Designing a minibinder against a plasmid stabilization system protein

The target was a plasmid stabilization system protein from Methanomicrobiales.

Target sequence: MKPFDIVIIPPAERDLARLDPPSAQRIQKALADLAHEENPYRFLKRLEGNHTPPFFSLRVGKYRAILKIHNERLIIIVIEVGPRRTVYRTF

Starting binder sequence: SEEEERLARELYFEAIDVFVDAFEAVSEISKASKSASAIKEAIEIVSKALARLRALLEKLKNNNAPGAKRRVKRVEEFIDYFDALERALRALL

This is the structural model for those sequences.
Amino acid sequence: MKPFDIVIIPPAERDLARLDPPSAQRIQKALADLAHEENPYRFLKRLEGNHTPPFFSLRVGKYRAILKIHNERLIIIVIEVGPRRTVYRTF
Amino acid sequence: SEEEERLARELYFEAIDVFVDAFEAVSEISKASKSASAIKEAIEIVSKALARLRALLEKLKNNNAPGAKRRVKRVEEFIDYFDALERALRALL
Repeated sequence: MKPFDIVIIPPAERDLARLDPPSAQRIQKALADLAHEENPYRFLKRLEGNHTPPFFSLRVGKYRAILKIHNERLIIIVIEVGPRRTVYRTF
Repeated sequence: SEEEERLARELYFEAIDVFVDAFEAVSEISKASKSASAIKEAIEIVSKALARLRALLEKLKNNNAPGAKRRVKRVEEFIDYFDALERALRALL
């Protein structure tokens, strides 16, 4: 299987369910598009810290999905409002 | 302070790691078996994760970095999920 598998775990499922339908659809489409990329890392920002494996974020409009990549799986953990440029270090 | 903020982020992402690792382990057990032994194993994993999450939650509550309320609420949601899962698993025995 060439594309990555998307695994949306319960916290992220709950986050999606709480969004307005257009935003949820945009995020789900962005995740699907990411899974079909040969190199999904091109579209991800590595989050600060010494986590092993590292956390990544995917920005979709004002939202971000926090995820890990493990065994060709994109594990989507939470979806939240991403930082604004002026509030860069508060998350 | 920067140190408090760094500690808060570390505690928060550790809680996320604990949740993800336990969730994946229970998922693997569930895929392999529905036996009483498998259910007891899943309960043990969830119970250990809950204990760890509660300890992390208390440390997060003692931190006053920006975003503290949001992080506490998220970890409480992790705990609520596993509390419900543990009850559901015990009901299968």

All structures and effects described here came from computed predictions rather than measurements, and real binding may differ.

The first mutant carried E14D, and binding to the target was predicted to be better. In the binder's first helix, E14 had made no lasting contact, whereas D14 formed a hydrogen bond to target H51. The shorter side chain probably placed the same carboxylate at a more suitable distance. Nearby contacts rearranged too: binder Y12 gained a hydrogen bond to target E80, and binder I16 traded target I77 for I79 and F91. This mutant became the incumbent, the best design so far and the base for the next change.

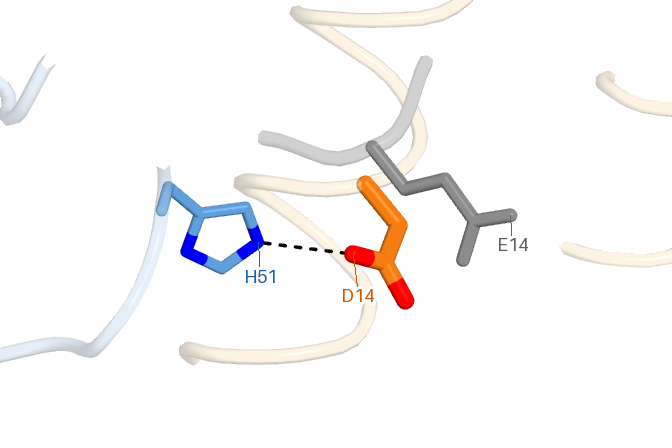
E14D beside target H51, with the old side chain in gray, the new one in orange and the target residue in blue. Throughout, dashed lines are the polar contacts of just the one model drawn; the discussion ignores those that don't recur across predictions.

I16V came out a predicted loser for binding, and the incumbent stayed. Binder I16 had rested against a hydrophobic patch of target F55, I79 and F91. Valine, one carbon smaller, kept the first two but no longer reached F91, and the hydrogen bond from binder Y12 to target E80 also disappeared. Either loss could have mattered in this background.

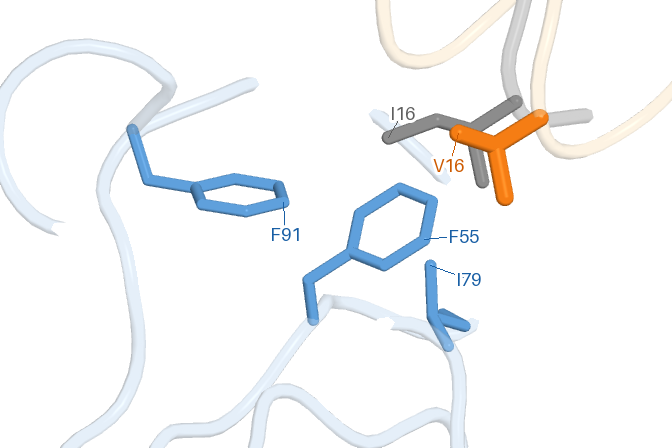
I16V with target residues F55, I79 and F91.

After R71N, in the third helix, the binder was expected to bind more loosely, so the change was dropped. Binder R71 had lain against target T90, near the end of the target chain, while asparagine found no stable partner. Binder R70 also lost touch with that threonine. Asparagine was probably too short to span the gap.

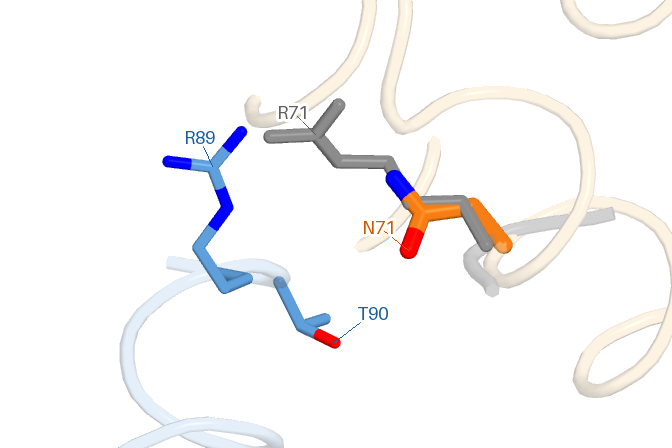
R71N with target residues R89 and T90.

For Y81F, the prediction was a probable wash, and the tyrosine was retained. Either ring at this third-helix position sat against target P10. Aromatic faces pair well with proline rings, and the hydroxyl that distinguishes tyrosine from phenylalanine seemed to add little.

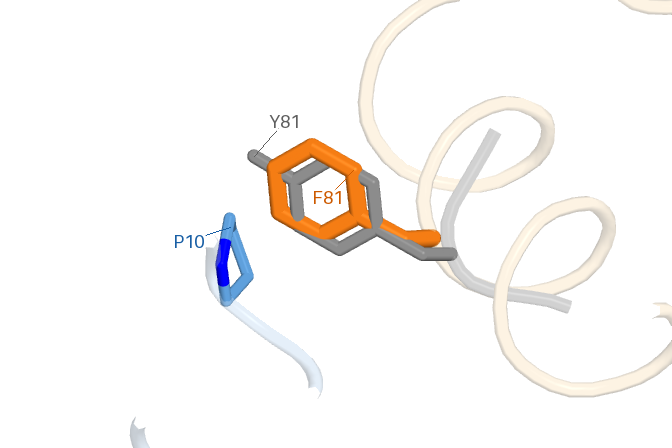
Y81F with target residue P10.

With R9N installed, the design was modelled as an inferior binder and was set aside. From the first helix, binder R9 had made a salt bridge with target E48 and hydrogen bonds to the backbone of target E48 and F91. Asparagine still touched F91 and found the backbone of target T90, but gave up those polar links, and binder I16, R70 and R74 each lost a contact. A short amide apparently could not make up for the long arginine.

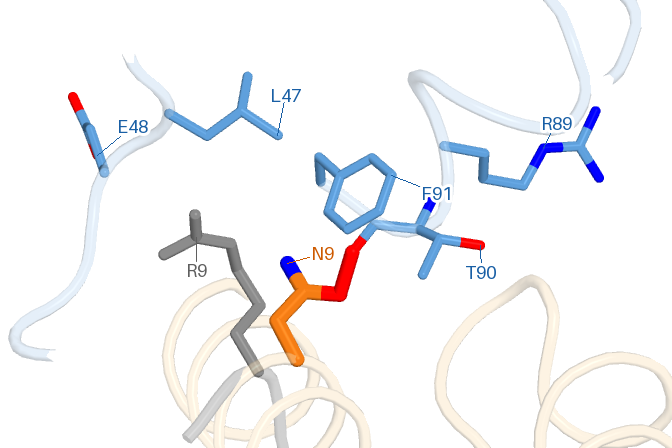
R9N with target residues L47, E48, R89, T90 and F91.

In terms of predicted binding, R9L/F13L/R74Y made the mutant far inferior to the incumbent, and it was discarded. The binder could not be placed reliably on the target, so only the old contacts offered clues. Besides replacing R9, the changes removed binder F13, which had touched target H51, F55 and F91, and binder R74, which had formed a salt bridge with target D15 and a hydrogen bond to the backbone of target I79. Well-connected positions on both helices changed together, and none could be blamed alone.

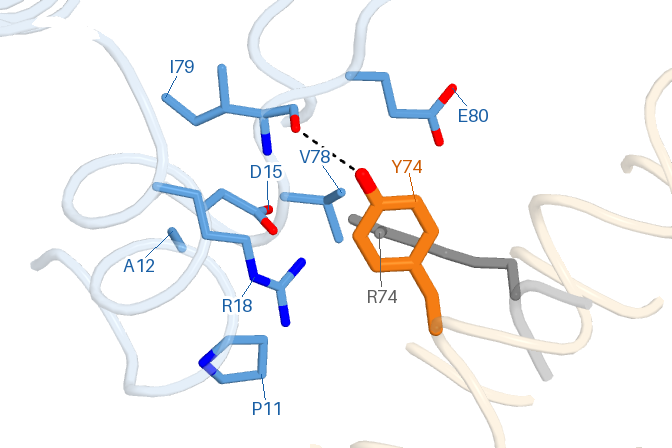
R74Y, one of this mutant's changes, with target residues P11, A12, D15, R18, V78, I79 and E80.

When F13M was made, computed binding was better. Methionine met the same target residues as phenylalanine had, H51, F55 and F91, so its partners alone did not explain the gain. Its flexible chain may have fitted among those rings more comfortably. Elsewhere, binder D17 gained contact with target F55, and binder E24 a hydrogen bond to target H70. The incumbent now carried F13M/E14D.

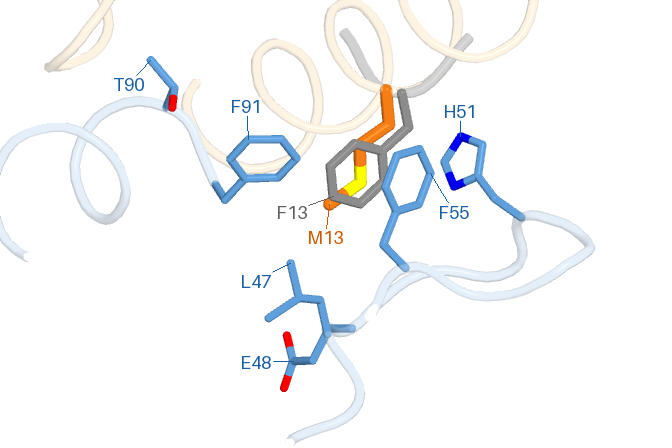
F13M with target residues L47, E48, H51, F55, T90 and F91.

D17H counted as a loser in the binding prediction and was not kept. Binder D17, in the first helix, had formed a salt bridge with target K68 while touching F55. Histidine lay against target H51 and F55 but had no negative charge to offer the lysine. Binder E24 picked up a salt bridge to K68 instead, which apparently did not compensate for the original pairing.

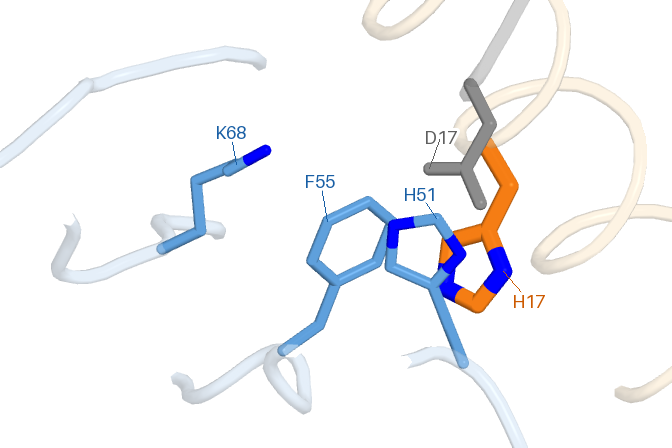
D17H with target residues H51, F55 and K68.

After R71F, the binder was predicted to hold the target more loosely, and the arginine stayed. In this incumbent, binder R71 touched target T90 and made hydrogen bonds to the backbone of target R89 and T90. Phenylalanine cannot donate such bonds from its side chain and made no persistent contact, while binder Y12 and R74 lost contacts as well. Together with R71N, this suggested that the position needed both reach and a hydrogen bond donor.

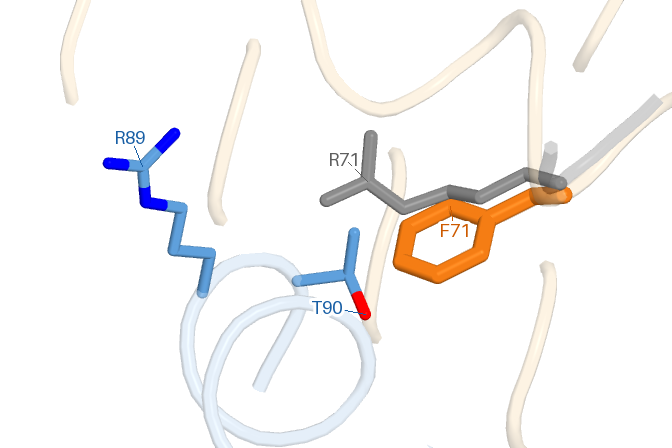
R71F with target residues R89 and T90.

For S27R, the computed verdict was a probable wash, leaving the incumbent in place. Binder S27, farther along the first helix, had no regular partner, and arginine reached target V7. A flexible, charged side chain lying against a small hydrophobic one probably gained too little to matter.

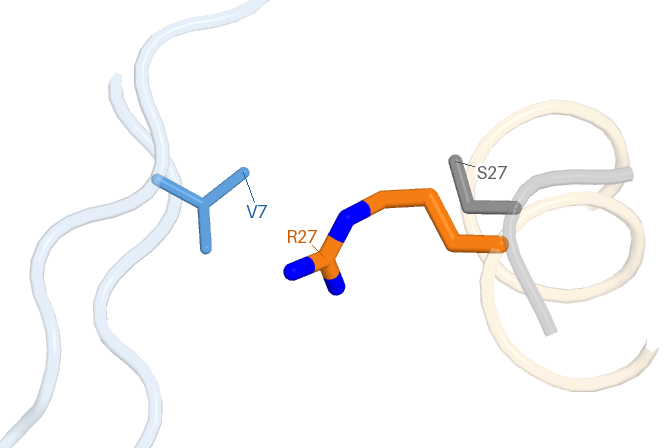
S27R with target residue V7.

With I16V/R70F/R71K installed, the design was predicted to be a superior binder, and all three changes passed into the incumbent. Binder V16 again kept target F55 and I79 but lost F91. Binder F70 lay against target R89, replacing the arginine's salt bridge with target E80 and its contacts with T86 and T90. Binder K71, still a long donor, preserved the hydrogen bond to the R89 backbone and the contact with T90.

Other links were lost, including a salt bridge from binder E77 to target R18, so the contacts did not readily explain the gain. An aromatic ring against an arginine can be favorable, and this time binder Y12 kept its hydrogen bond to target E80, but no change could be credited separately. I16V, unfavorable alone in an earlier background, had become part of a favorable combination.

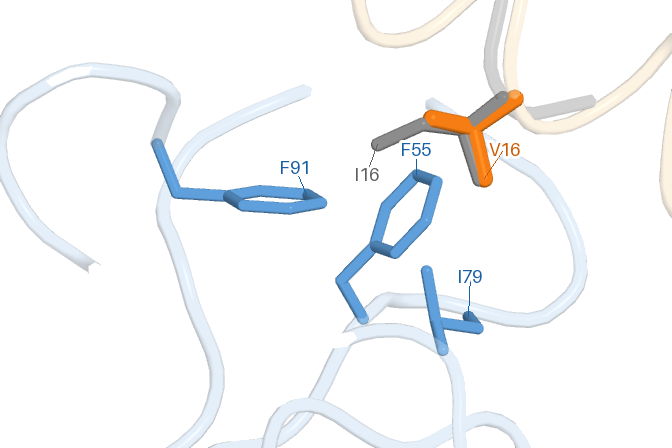
I16V, one of this mutant's changes, with target residues F55, I79 and F91.

In terms of expected binding, R9L left the mutant on par with the incumbent, and it was not adopted. Leucine gave up the arginine's hydrogen bonds to the backbone of target E48 and F91 but settled against F91, while binder K71 gained a hydrogen bond to the backbone of target T90. Hydrophobic contact may have repaid the loss in a way that asparagine could not. R9L thus looked less likely to be the sole cause of the R9L/F13L/R74Y result, although the background differed.

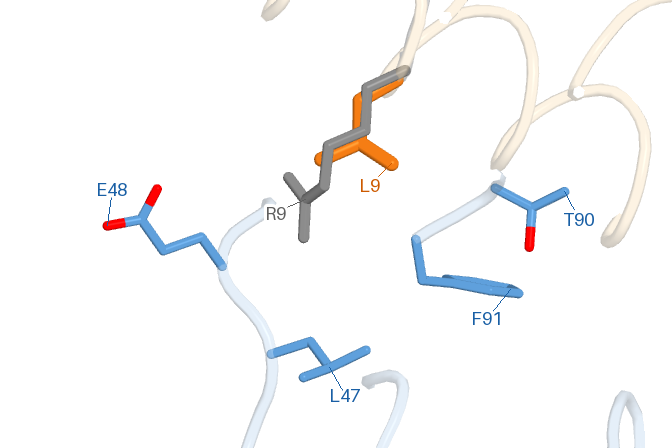
R9L with target residues L47, E48, T90 and F91.

When E10N was made, modelled binding was comparable, and the glutamate remained. Binder E10, in the first helix, had only grazed target H51, and asparagine made fuller contact with it. Neither that closer approach nor the removal of a negative charge brought an evident net benefit.

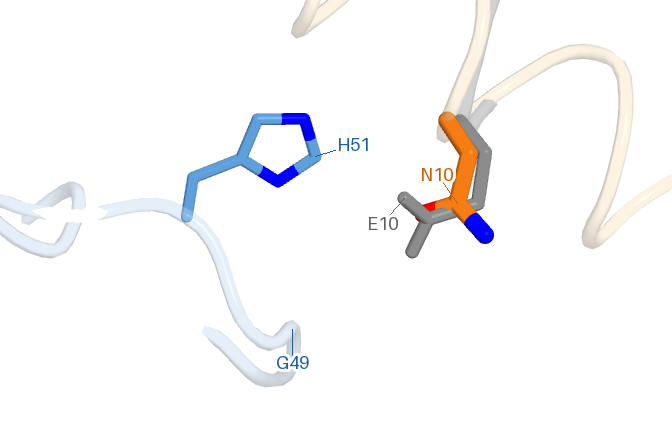
E10N with target residues G49 and H51.

M13F/K71E/R74Q was a predicted loser by a wide margin and was rejected. The binder shifted on the target, and its F13 met target H51, F55 and Y88 rather than F91. Binder E71 merely brushed target V87, and binder Q74 only skimmed target V78, without the arginine's links to D15 and the I79 backbone. Binder R9 and Y12 lost hydrogen bonds too. Removing two positive donors plausibly unseated the third helix, and new contacts along the first did not rescue it, though the three changes could not be separated.

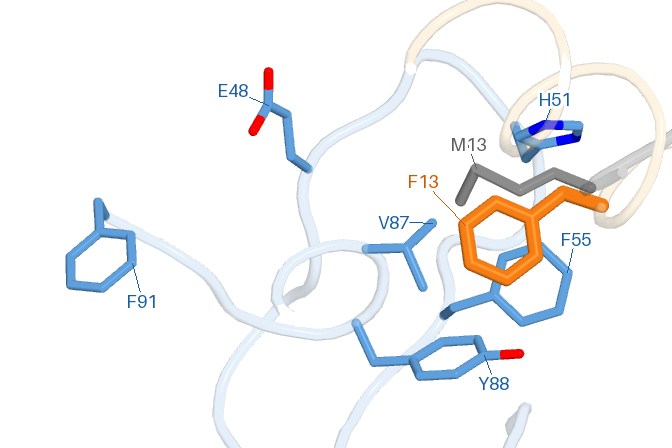
M13F, one of this mutant's changes, with target residues E48, H51, F55, V87, Y88 and F91.

After E10S, the binder was expected to bind much as before, so the incumbent stood. Serine, like glutamate, made only marginal contact with target H51. Binder E77 regained its salt bridge with target R18, to no clear advantage. With glutamate, asparagine and serine faring alike, binder position 10 appeared peripheral.

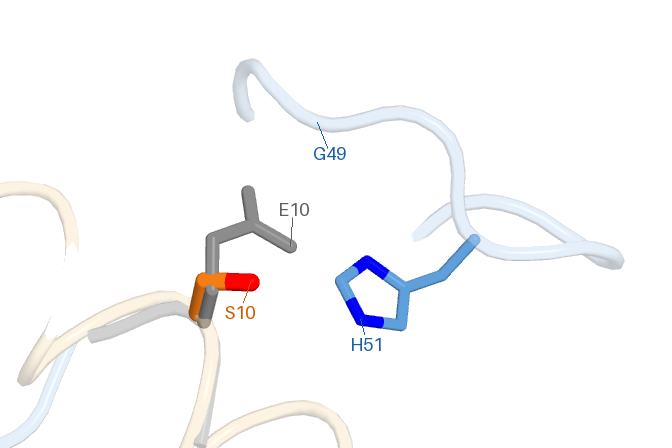
E10S with target residues G49 and H51.

For E24L, the prediction was a probable improvement in binding, and the change joined the incumbent. Binder E24, in the first helix, had made a hydrogen bond to target H70 and a salt bridge with target R73, besides touching I77. Leucine kept only the I77 contact. A hydrophobic side chain may have suited that isoleucine better, and the polar links may have barely repaid the cost of stripping water from a carboxylate.

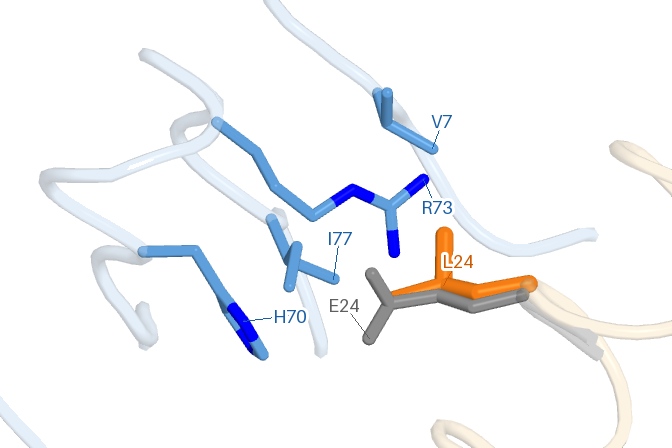
E24L with target residues V7, H70, R73 and I77.

With L24D installed, the design was computed to be an inferior binder, and the leucine stayed. Aspartate restored the salt bridge with target R73 but lost target I77. Both acids had now fared worse than leucine despite pairing with R73, which supported the inference that hydrophobic contact mattered more here than charge.

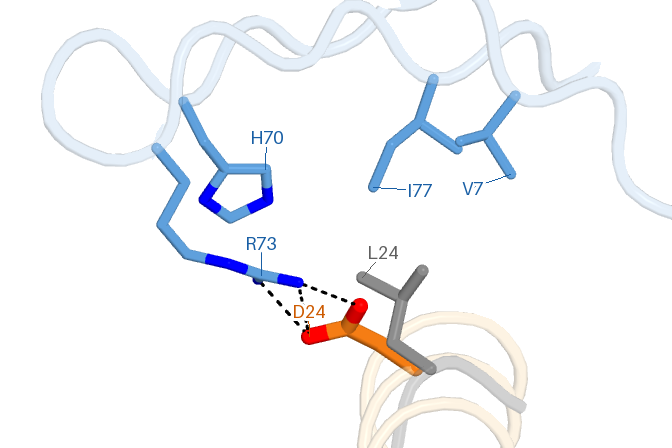
L24D with target residues V7, H70, R73 and I77.

The best design overall carried F13M/E14D/I16V/E24L/R70F/R71K. It was predicted to bind far better than the starting design, and its interface was modelled with confidence.

Final binder sequence: SEEEERLARELYMDAVDVFVDAFLAVSEISKASKSASAIKEAIEIVSKALARLRALLEKLKNNNAPGAKFKVKRVEEFIDYFDALERALRALL

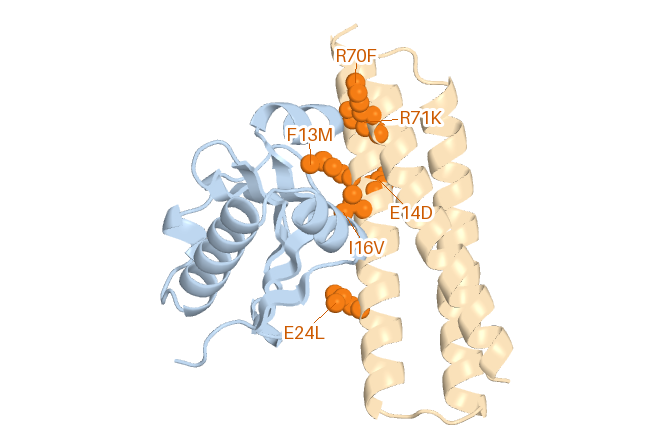
The whole final complex, with the target in pale blue, the binder in pale orange and the side chains that differ from the start as orange spheres.

The predictions favored a binder whose first helix laid a hydrophobic face on the target, with M13 against target H51, F55 and F91, V16 against target F55 and I79, and L24 against target I77. Methionine was preferred to phenylalanine at binder position 13 and leucine to either acid at 24, while valine at 16 was favored only in combination. Binder F19, V20, F23, F78 and Y81 covered the target stretch from I9 to P11, though only Y81 was varied. Short acids suited binder positions 14 and 17, facing target H51 and K68, and binder Y12 supplied a hydrogen bond to target E80.

On the third helix, the predictions favored long, positive donors: lysine or arginine at 71 for the target backbone around R89, and arginine at 74 for target D15, E80 and the I79 backbone. The evidence for binder R74, as for F70 against target R89, came only from combined changes. Binder position 9 accepted arginine or leucine, and the changes tried at 10, 27 and 81 mattered little. The choices to avoid, by these predictions, were asparagine at 9, histidine at 17, an acid at 24, asparagine or phenylalanine at 71, and combinations that removed R74 along with other well-connected side chains.